A tryptophan on a strand near the N-terminus marks this site on CD209 antigen-like protein E, with a leucine and a phenylalanine nearby and a pair of arginines in the preceding loop. The binder is a nanobody. All structures and binding changes here are computed, and none has been observed experimentally.

Target: MSHVRRQQGWVLFQNRFYYISSDTKSWHDSKADCVQKGADLVIINSKEEQVSLRNFLRKFKKRVWIGLTDKETEGVWKWVDGTQLSISFWIPGEPNNFEGKDEDCGEIRYYDQEDSWNDAPCDMQINWICEQAP

Starting nanobody: QVQLVESGGRLVQTGGSLRLSCAASGDTSGLIISGWFRQAPGKEREFVAAILWDDGDSYYADSVAGRFTISRDNAKNTVALQMNSLKPEDTAIYYCAALVEDSSGRFFNYWGQGTQVTVSS

Modelled complex:
């Protein structure tokens, strides 16, 4: 059974409209798609937002890009709005910031846990979440 | 441009029922999803219910599931929230929201001004 009941991928919760992709893209192409829609990759600023998104993703059962990357300075994670990461929900042991990859980007992968973020190569193609600007 | 106008908020007794309505006007051809949020004094605005315009699929916050029903009327571009078994905790300003796609594929959100619901014990 397809999840196309949410036509065009939009859902409303947590005081915002979110787009959940049905396709996969790299982190950069995912960000560009959000921007084309008048949105951007999701920024998670609170435990309440993290829990709500994670609960939704447990039903969706796909890993998704969020608006987090360390591409400008390895090991320094920033949101797509330029702010530096403060509250975080990494799975224990992440981000590992291991060398051998160009840059890493943030994803929600372990959606069965509250601390569910993972770092992944930005070129990997996975689903993504946009959030509409207020 | 779309305008959303809520109506129907008033004072009701615990256990009572109330129906809210949200009328969308303007360029409504791109309506995708509409819904209701509420904000109690001193609290953050919280999600209540949403409905997809294309097929009528709907979903609810856990706190209202089984008591509230969202519905839409495509001919009138209206969304309604039927609220049954009301509790004092349902006291809030209720806001209608909508997401609209324009002809270029961009999405915009719109919010109404709110309607007050007060549930007395």
């Amino acid at each position: 059974m397809s999840h196309v009941r949410r036509q065009q991928g939009w859902v409303l919760f947590q005081n915002r409209f979110y787009y959940i992709s049905s396709d996969t893209k790299s982190w950069h192409d995912s960000k560009a798609d959000c921007v084309q829609k008048g949105a951007d990759l999701v920024i998670i600023n609170s435990k309440e937002e993290q829990v709500s998104l994670r609960n939704f993703l447990r039903k969706f059962k796909k890993r998704v890009w969020i608006g987090l990357t360390d591409k400008e300075t390895e090991g320094v994670w920033k949101w797509v709005d330029g702010t530096q990461l403060s509250i975080s929900f990494w799975i224990p042991g992440e981000p590992n910031n291991f060398e051998g990859k160009d840059e890493d980007c943030g994803e929600i992968r372990y959606y069965d846990q509250e601390d569910s973020w993972n770092d992944a190569p930005c070129d990997m193609q996975i689903n993504w979440i946009c959030e509409q600007a207020p | 441009q779309v305008q959303l106008v809520e109506s129907g908020g008033r004072l009701v007794q615990t256990g009572g029922s109330l129906r809210l309505s949200c009328a969308a006007s303007g360029d409504t051809s791109g309506l995708i999803i509409s819904g209701w949020f509420r904000q109690a004094p001193g609290k953050e605005r919280e999600f209540v219910a949403a409905i997809l315009w294309d097929d009528g699929d709907s979903y609810y916050a856990d706190s209202v599931a089984g008591r509230f029903t969202i519905s839409r009327d495509n001919a009138k571009n209206t969304v309604a929230l039927q609220m049954n078994s009301l509790k004092p905790e349902d006291t809030a300003i209720y806001y209608c929201a909508a997401l609209v796609e324009d002809s270029s594929g961009r999405f915009f959100n719109y919010w109404g001004q709110g309607t007050q619901v007060t549930v007395s014990s």

Numbering runs sequentially along each chain, not by an antibody scheme. Every mutation is in the nanobody, and each mutant is compared with the working design, meaning the best so far.

The first mutant combines S34K, L99N and R106S. L99 in CDR3 rests on the target's W10 and F17, while S34 grazes its L12 and R106 its V35 to G38 stretch. The result is a large predicted loss, with no reliable pose. A polar amide probably suits that aromatic patch poorly, though all three mutations are suspects.

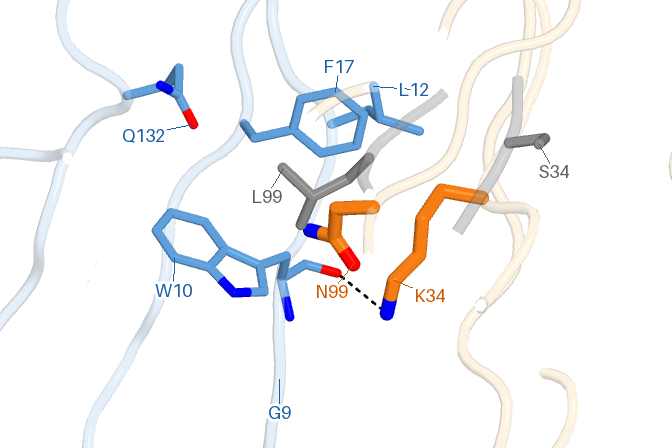
L99N and S34K near target W10, L12 and F17, with old side chains gray, new ones orange and target residues blue. These views use one predicted model apiece and draw its polar contacts as dashes; a bond that most other predictions lack is treated as absent in the text.

I32Y, D55Y and G105Y put a tyrosine in each CDR, at positions that skim the target's Q7/Q8, R5 and Q36/K37 respectively. This mutant is predicted to bind far worse and finds no dependable pose. These edges may lack room for rings.

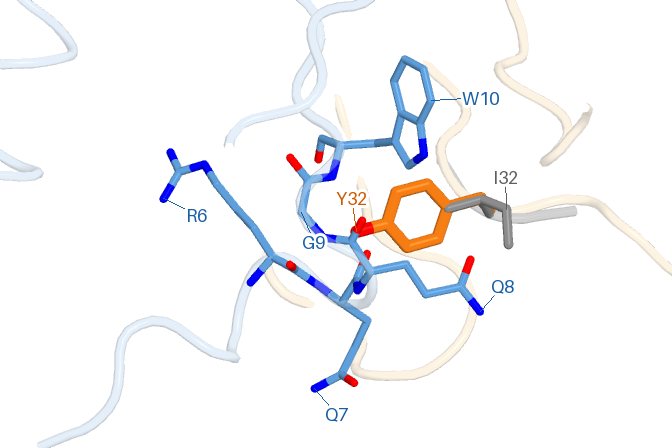
I32Y, overlaid on the earlier pose, near target Q7, Q8 and W10.

Next come D54T and N109Y. D54 lies against the target's Q7, and N109 sits on its F17 and Q132 while hydrogen bonding to the A133 backbone. Predicted binding falls sharply, and the placement becomes uncertain. Tyrosine may be too long to replace that compact amide.

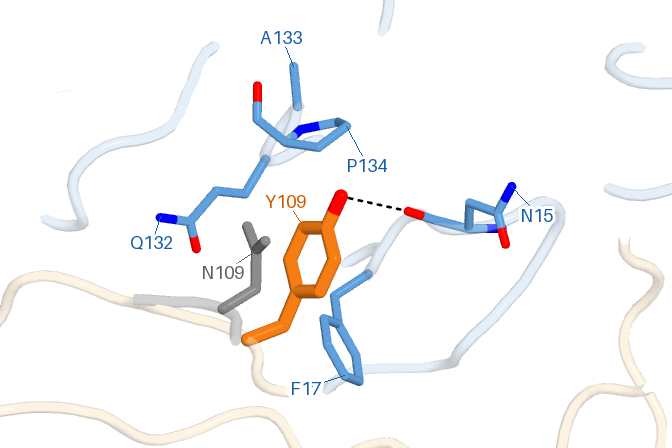
N109Y beside target F17, Q132 and A133.

I32R and R106P alter light contacts with the target's Q7/Q8 and V35 to G38. The predicted loss is large, with no settled pose. Proline could distort CDR3 just before F107, whose backbone bonds to the target's K37 and Q132.

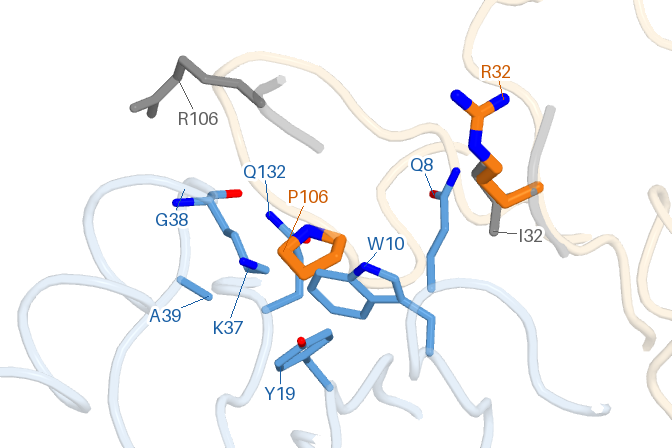
R106P and I32R, overlaid on the earlier pose, near target Q8, W10 and K37.

D57N changes a CDR2 residue lying against the target's R5, and F108L one that brushes its Q132. The pair is predicted to bind much worse, without a trustworthy pose. Removing a negative charge beside an arginine is a plausible cause.

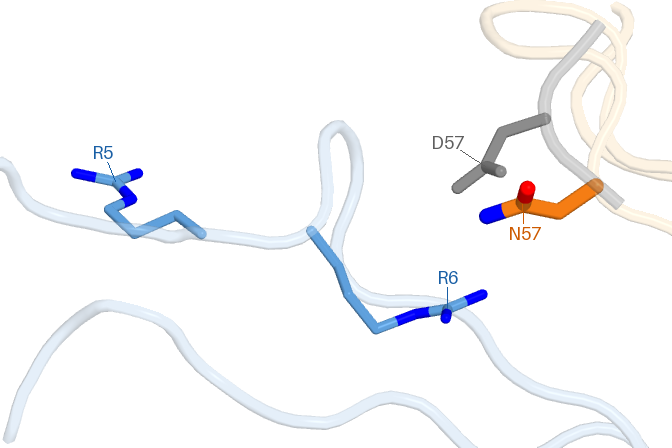
D57N beside target R5 and R6.

Y59E replaces a hydrogen bond partner of the target's L12 backbone, and F107Y adds a hydroxyl to a ring resting on its W10 and K37. Predicted binding is essentially unchanged, so the working design stays. E59 trades the L12 bond for contact with target V4, Y107 adds a bond to target Q8, and the nanobody's F47 and A97 slip off F13 and F17. Gains and losses may cancel.

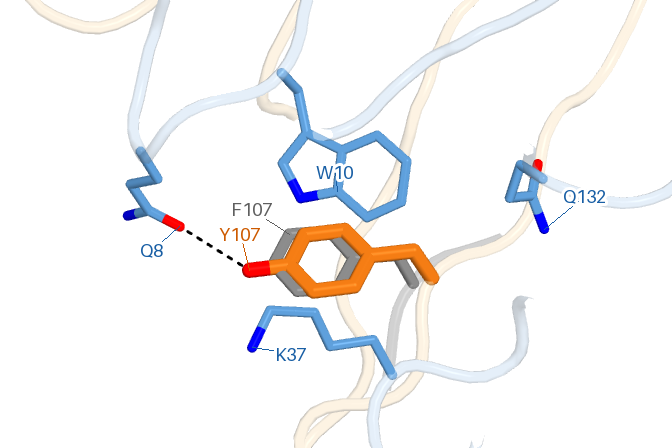
F107Y among target Q8, W10, K37 and Q132.

A98S and F108Y add hydroxyls to CDR3 residues that only graze the target's F17 and Q132. This gives a predicted gain and becomes the working design. Both contacts stay faint and D57 no longer rests on target R5, so the contacts do not explain the improvement.

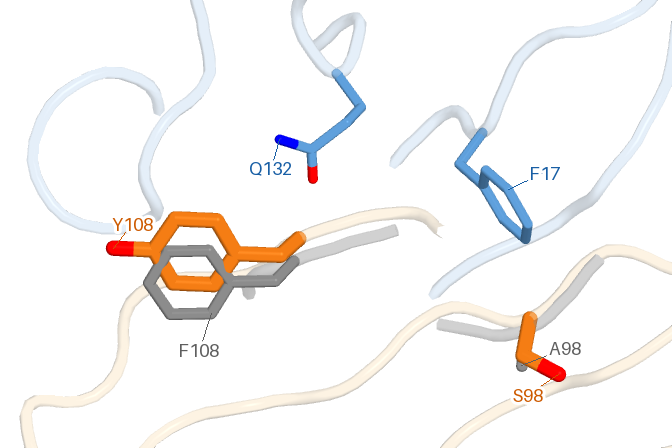
F108Y and A98S near target F17 and Q132.

L52Y, R106K, F107Y and N109D follow. L52 now only brushes the target's R6 and W10, R106 skims V35 to G38, F107 lies on W10 and K37, and N109 meets F17, Q132 and A133. The mutant is predicted to bind better, and all four are kept. Y52 settles against target R6 and bonds to the W10 backbone, K106 leans on K37, Y107 retains the old contacts, and D109 drops the A133 bond. The nanobody's F47 and Y59 also reach target M1 and V4. Y52, offering both a ring and a hydroxyl, is an attractive explanation, but its effect is not isolated.

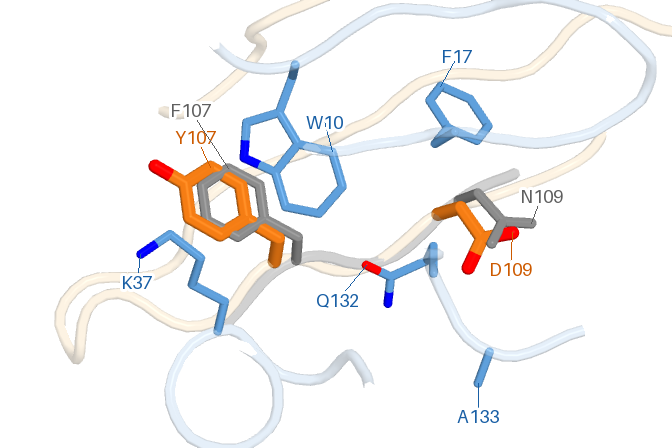
F107Y and N109D near target W10, F17, K37 and Q132.

I33M, D57G, Y59F and Y107R come together. I33 covers the target's W10 to L12, D57 grazes R5 and R6, Y59 bonds to the L12 backbone, and Y107 lies on W10 and K37. A large predicted loss follows, with no credible pose. F59 lacks the bonding hydroxyl, and R107 may be repelled by target K37.

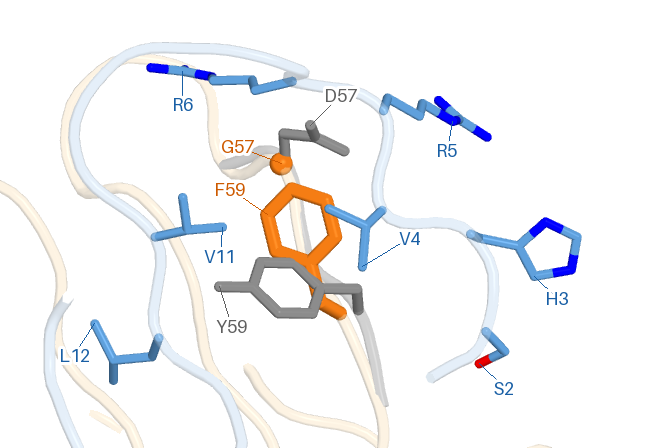
Y59F and D57G, overlaid on the earlier pose, near target V4, R5, R6 and L12.

The next mutant carries G35K, Y52W, D55V and Y107H. G35 is close to the target's L12, Y52 and Y107 both engage its W10, and D55 now forms a salt bridge with its R6. It is predicted to bind far worse and cannot be placed reliably. Valine cannot keep that salt bridge, and lysine may not fit where glycine was.

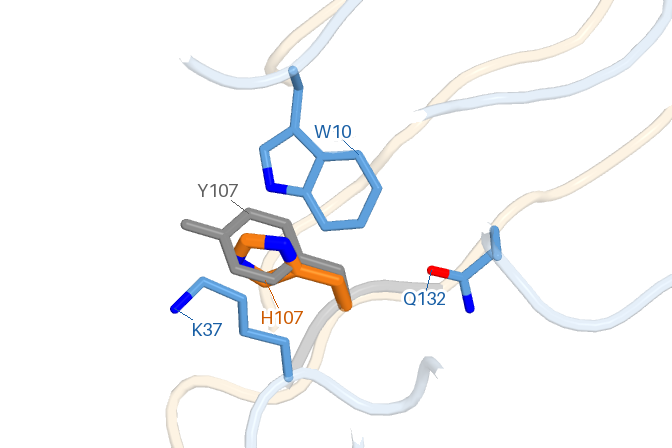
Y107H, overlaid on the earlier pose, beside target W10, K37 and Q132.

I33T, Y52L, Y107G and D109E change three neighbours of the target's W10 and a residue on its F17 and Q132. The predicted loss is again large, and no clear pose emerges. Stripping so much side chain from around the tryptophan probably leaves it poorly covered.

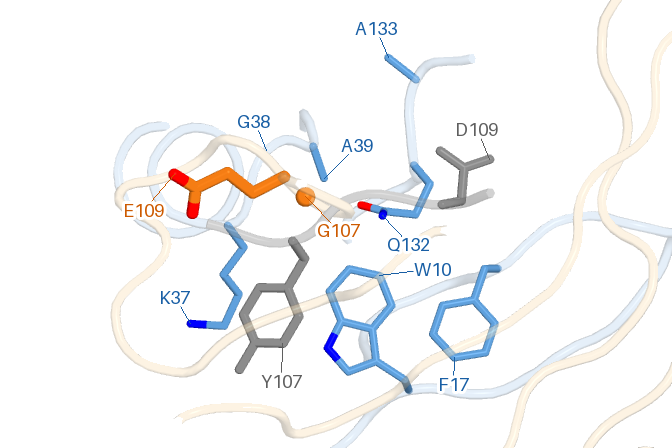
Y107G and D109E near target W10, F17, K37 and Q132.

L31R and I32V alter CDR1 residues that currently lack steady contacts, while K106R restores arginine where lysine leans on the target's K37. The outcome is a predicted gain, making this the working design. V32 now rests on target W10, R31 has no steady partner, and R106 returns to a light touch. The smaller valine may nestle better against the indole, though the credit is shared.

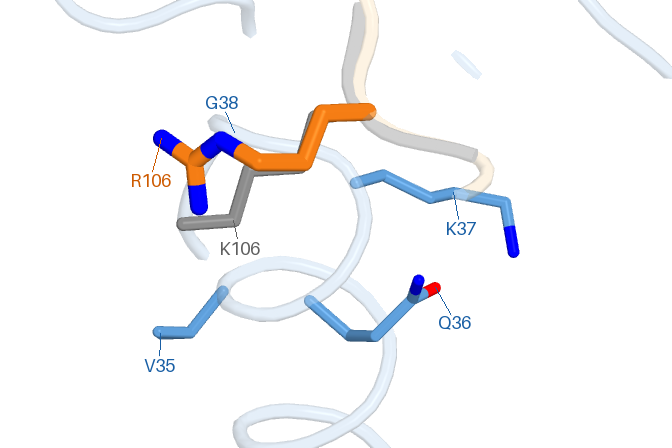
K106R beside target V35, Q36, K37 and G38.

Y108N and D109N involve a residue grazing the target's Q132 and another lying on its F17 and Q132. Predicted binding holds roughly level, and neither is kept. N109 bonds to target Q132 and the A133 backbone, while the nanobody's F47 loses a backbone bond to Q14. Position 108 apparently does not need a ring.

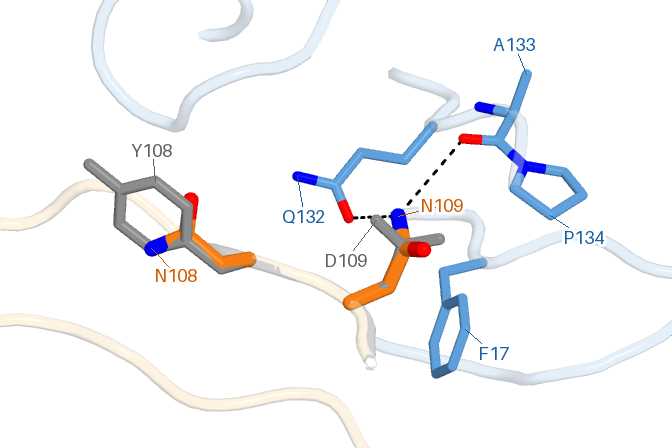
D109N and Y108N near target F17, Q132 and A133.

Y59L and R106L replace the tyrosine touching the target's V4 and L12 backbone and the arginine skimming V35 to G38. This mutant is predicted to bind much worse. L106 rests on target K37, but L59 hardly reaches V4 and cannot make the L12 bond. I33 shifts from target L12 to W10, and F47 loses F13 and Q14, suggesting that this side of the interface loosens.

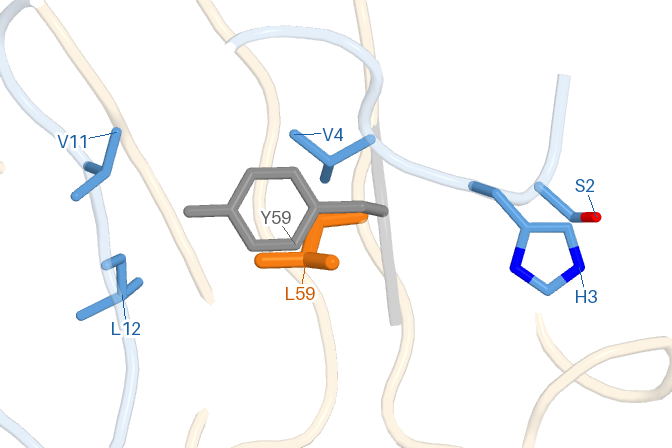
Y59L near target V4, V11 and L12.

Y59N changes the same tyrosine, alongside S104A, where serine makes a backbone hydrogen bond with the target's Q36. Here there is a plain predicted loss. Neither new residue holds a steady contact, and the nanobody's W111 leaves target F17, although I33 gains W10 and L99 gains Q132. Asparagine is probably too short to stand in for Y59.

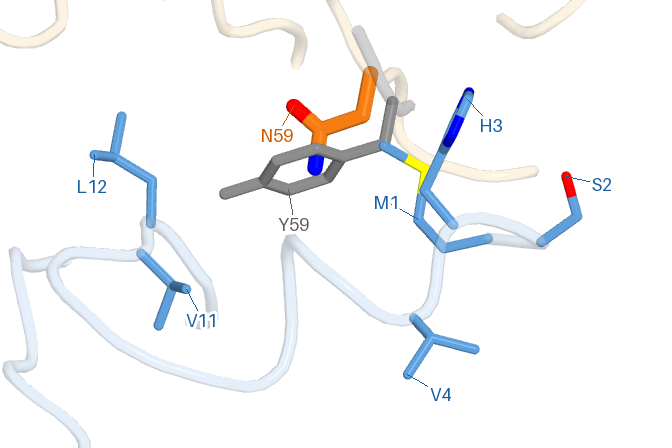
Y59N near target V4, V11 and L12.

S34G, Y52R, Y59L and L99R affect a faint contact with the target's L12, the tyrosines bonding to its W10 and L12 backbone, and the leucine on W10 and F17. Predicted binding drops steeply, leaving no convincing pose. Likely problems include positive charge beside target R6 and on the aromatic patch.

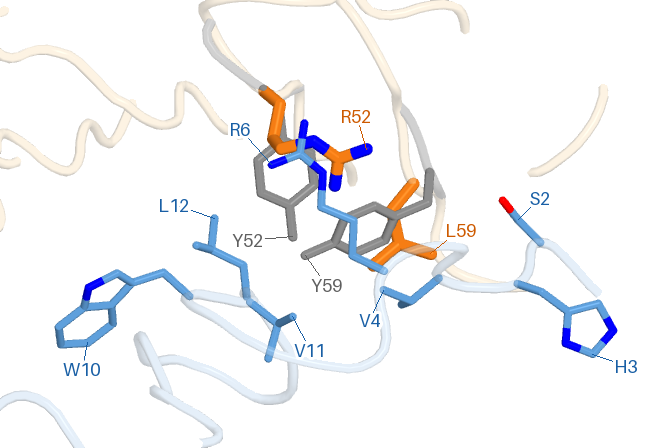
Y59L and Y52R, overlaid on the earlier pose, near target V4, R6, W10 and L12.

L99I, G105L and R106I change the leucine on the target's W10 and F17 and two residues skimming its Q36 and K37. The predicted loss is large. Yet I99 keeps both aromatic contacts and adds target Q132, and the others still touch lightly. The contacts offer no explanation, though bulky or branched residues might strain the loop.

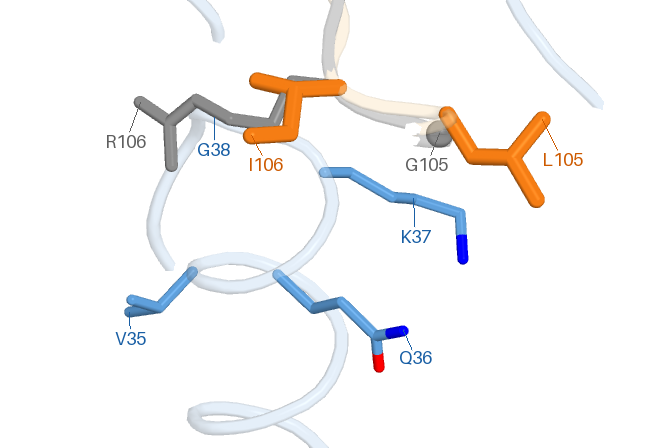
R106I and G105L beside target V35 to G38.

D57A and Y107R remove an aspartate now salt-bridged to the target's R5 and the ring on its W10 and K37. The mutant is predicted to bind far worse, with no secure pose. Both mutations make the nanobody more positive where the target is already positive, a likely mismatch.

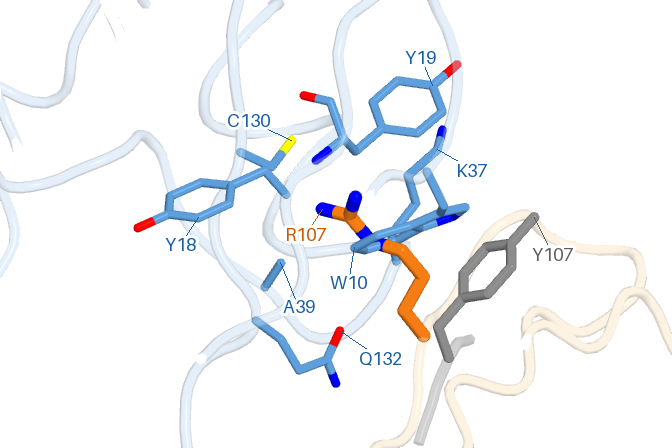
Y107R, overlaid on the earlier pose, near target W10, K37 and Q132.

The best design overall is the one reached with L31R, I32V and K106R. It is predicted to bind far better than the start, in a confidently modelled pose. Its net mutations are L31R, I32V, L52Y, A98S, F107Y, F108Y and N109D.

Final nanobody: QVQLVESGGRLVQTGGSLRLSCAASGDTSGRVISGWFRQAPGKEREFVAAIYWDDGDSYYADSVAGRFTISRDNAKNTVALQMNSLKPEDTAIYYCASLVEDSSGRYYDYWGQGTQVTVSS

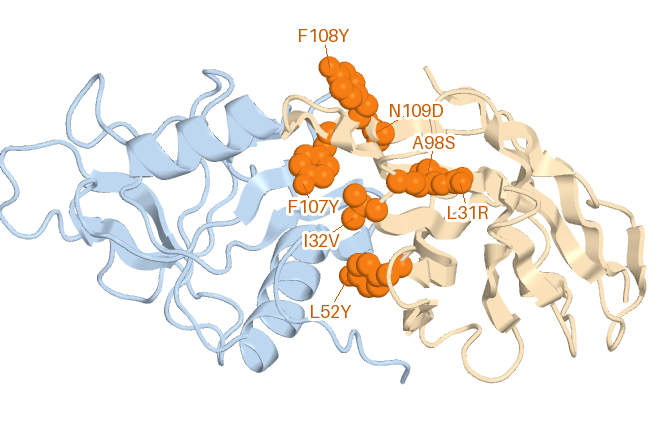
The final complex, with the target pale blue, the nanobody pale orange and side chains that differ from the start as orange spheres.

The predictions favor hydrophobic cover for the target's W10, L12 and F17, supplied by the nanobody's V32, I33, F37, F47, A50, A97, L99 and W111. They favor tyrosine or phenylalanine at 107, lying on target W10 and K37 with its backbone bonded to K37 and Q132. Tyrosines at 52 and 59 reach the target backbone, aspartates at 54, 55 and 57 pair with target R5 and R6, and compact aspartate or asparagine suits 109.

They disfavor neutralizing those CDR2 aspartates, adding positive charge at 52, 99 or 107, shortening 59 to leucine or asparagine, and placing bulky hydrophobes at 105 and 106, where glycine followed by arginine or lysine fares best. Since every mutant carries several mutations, each preference for a single position remains an inference.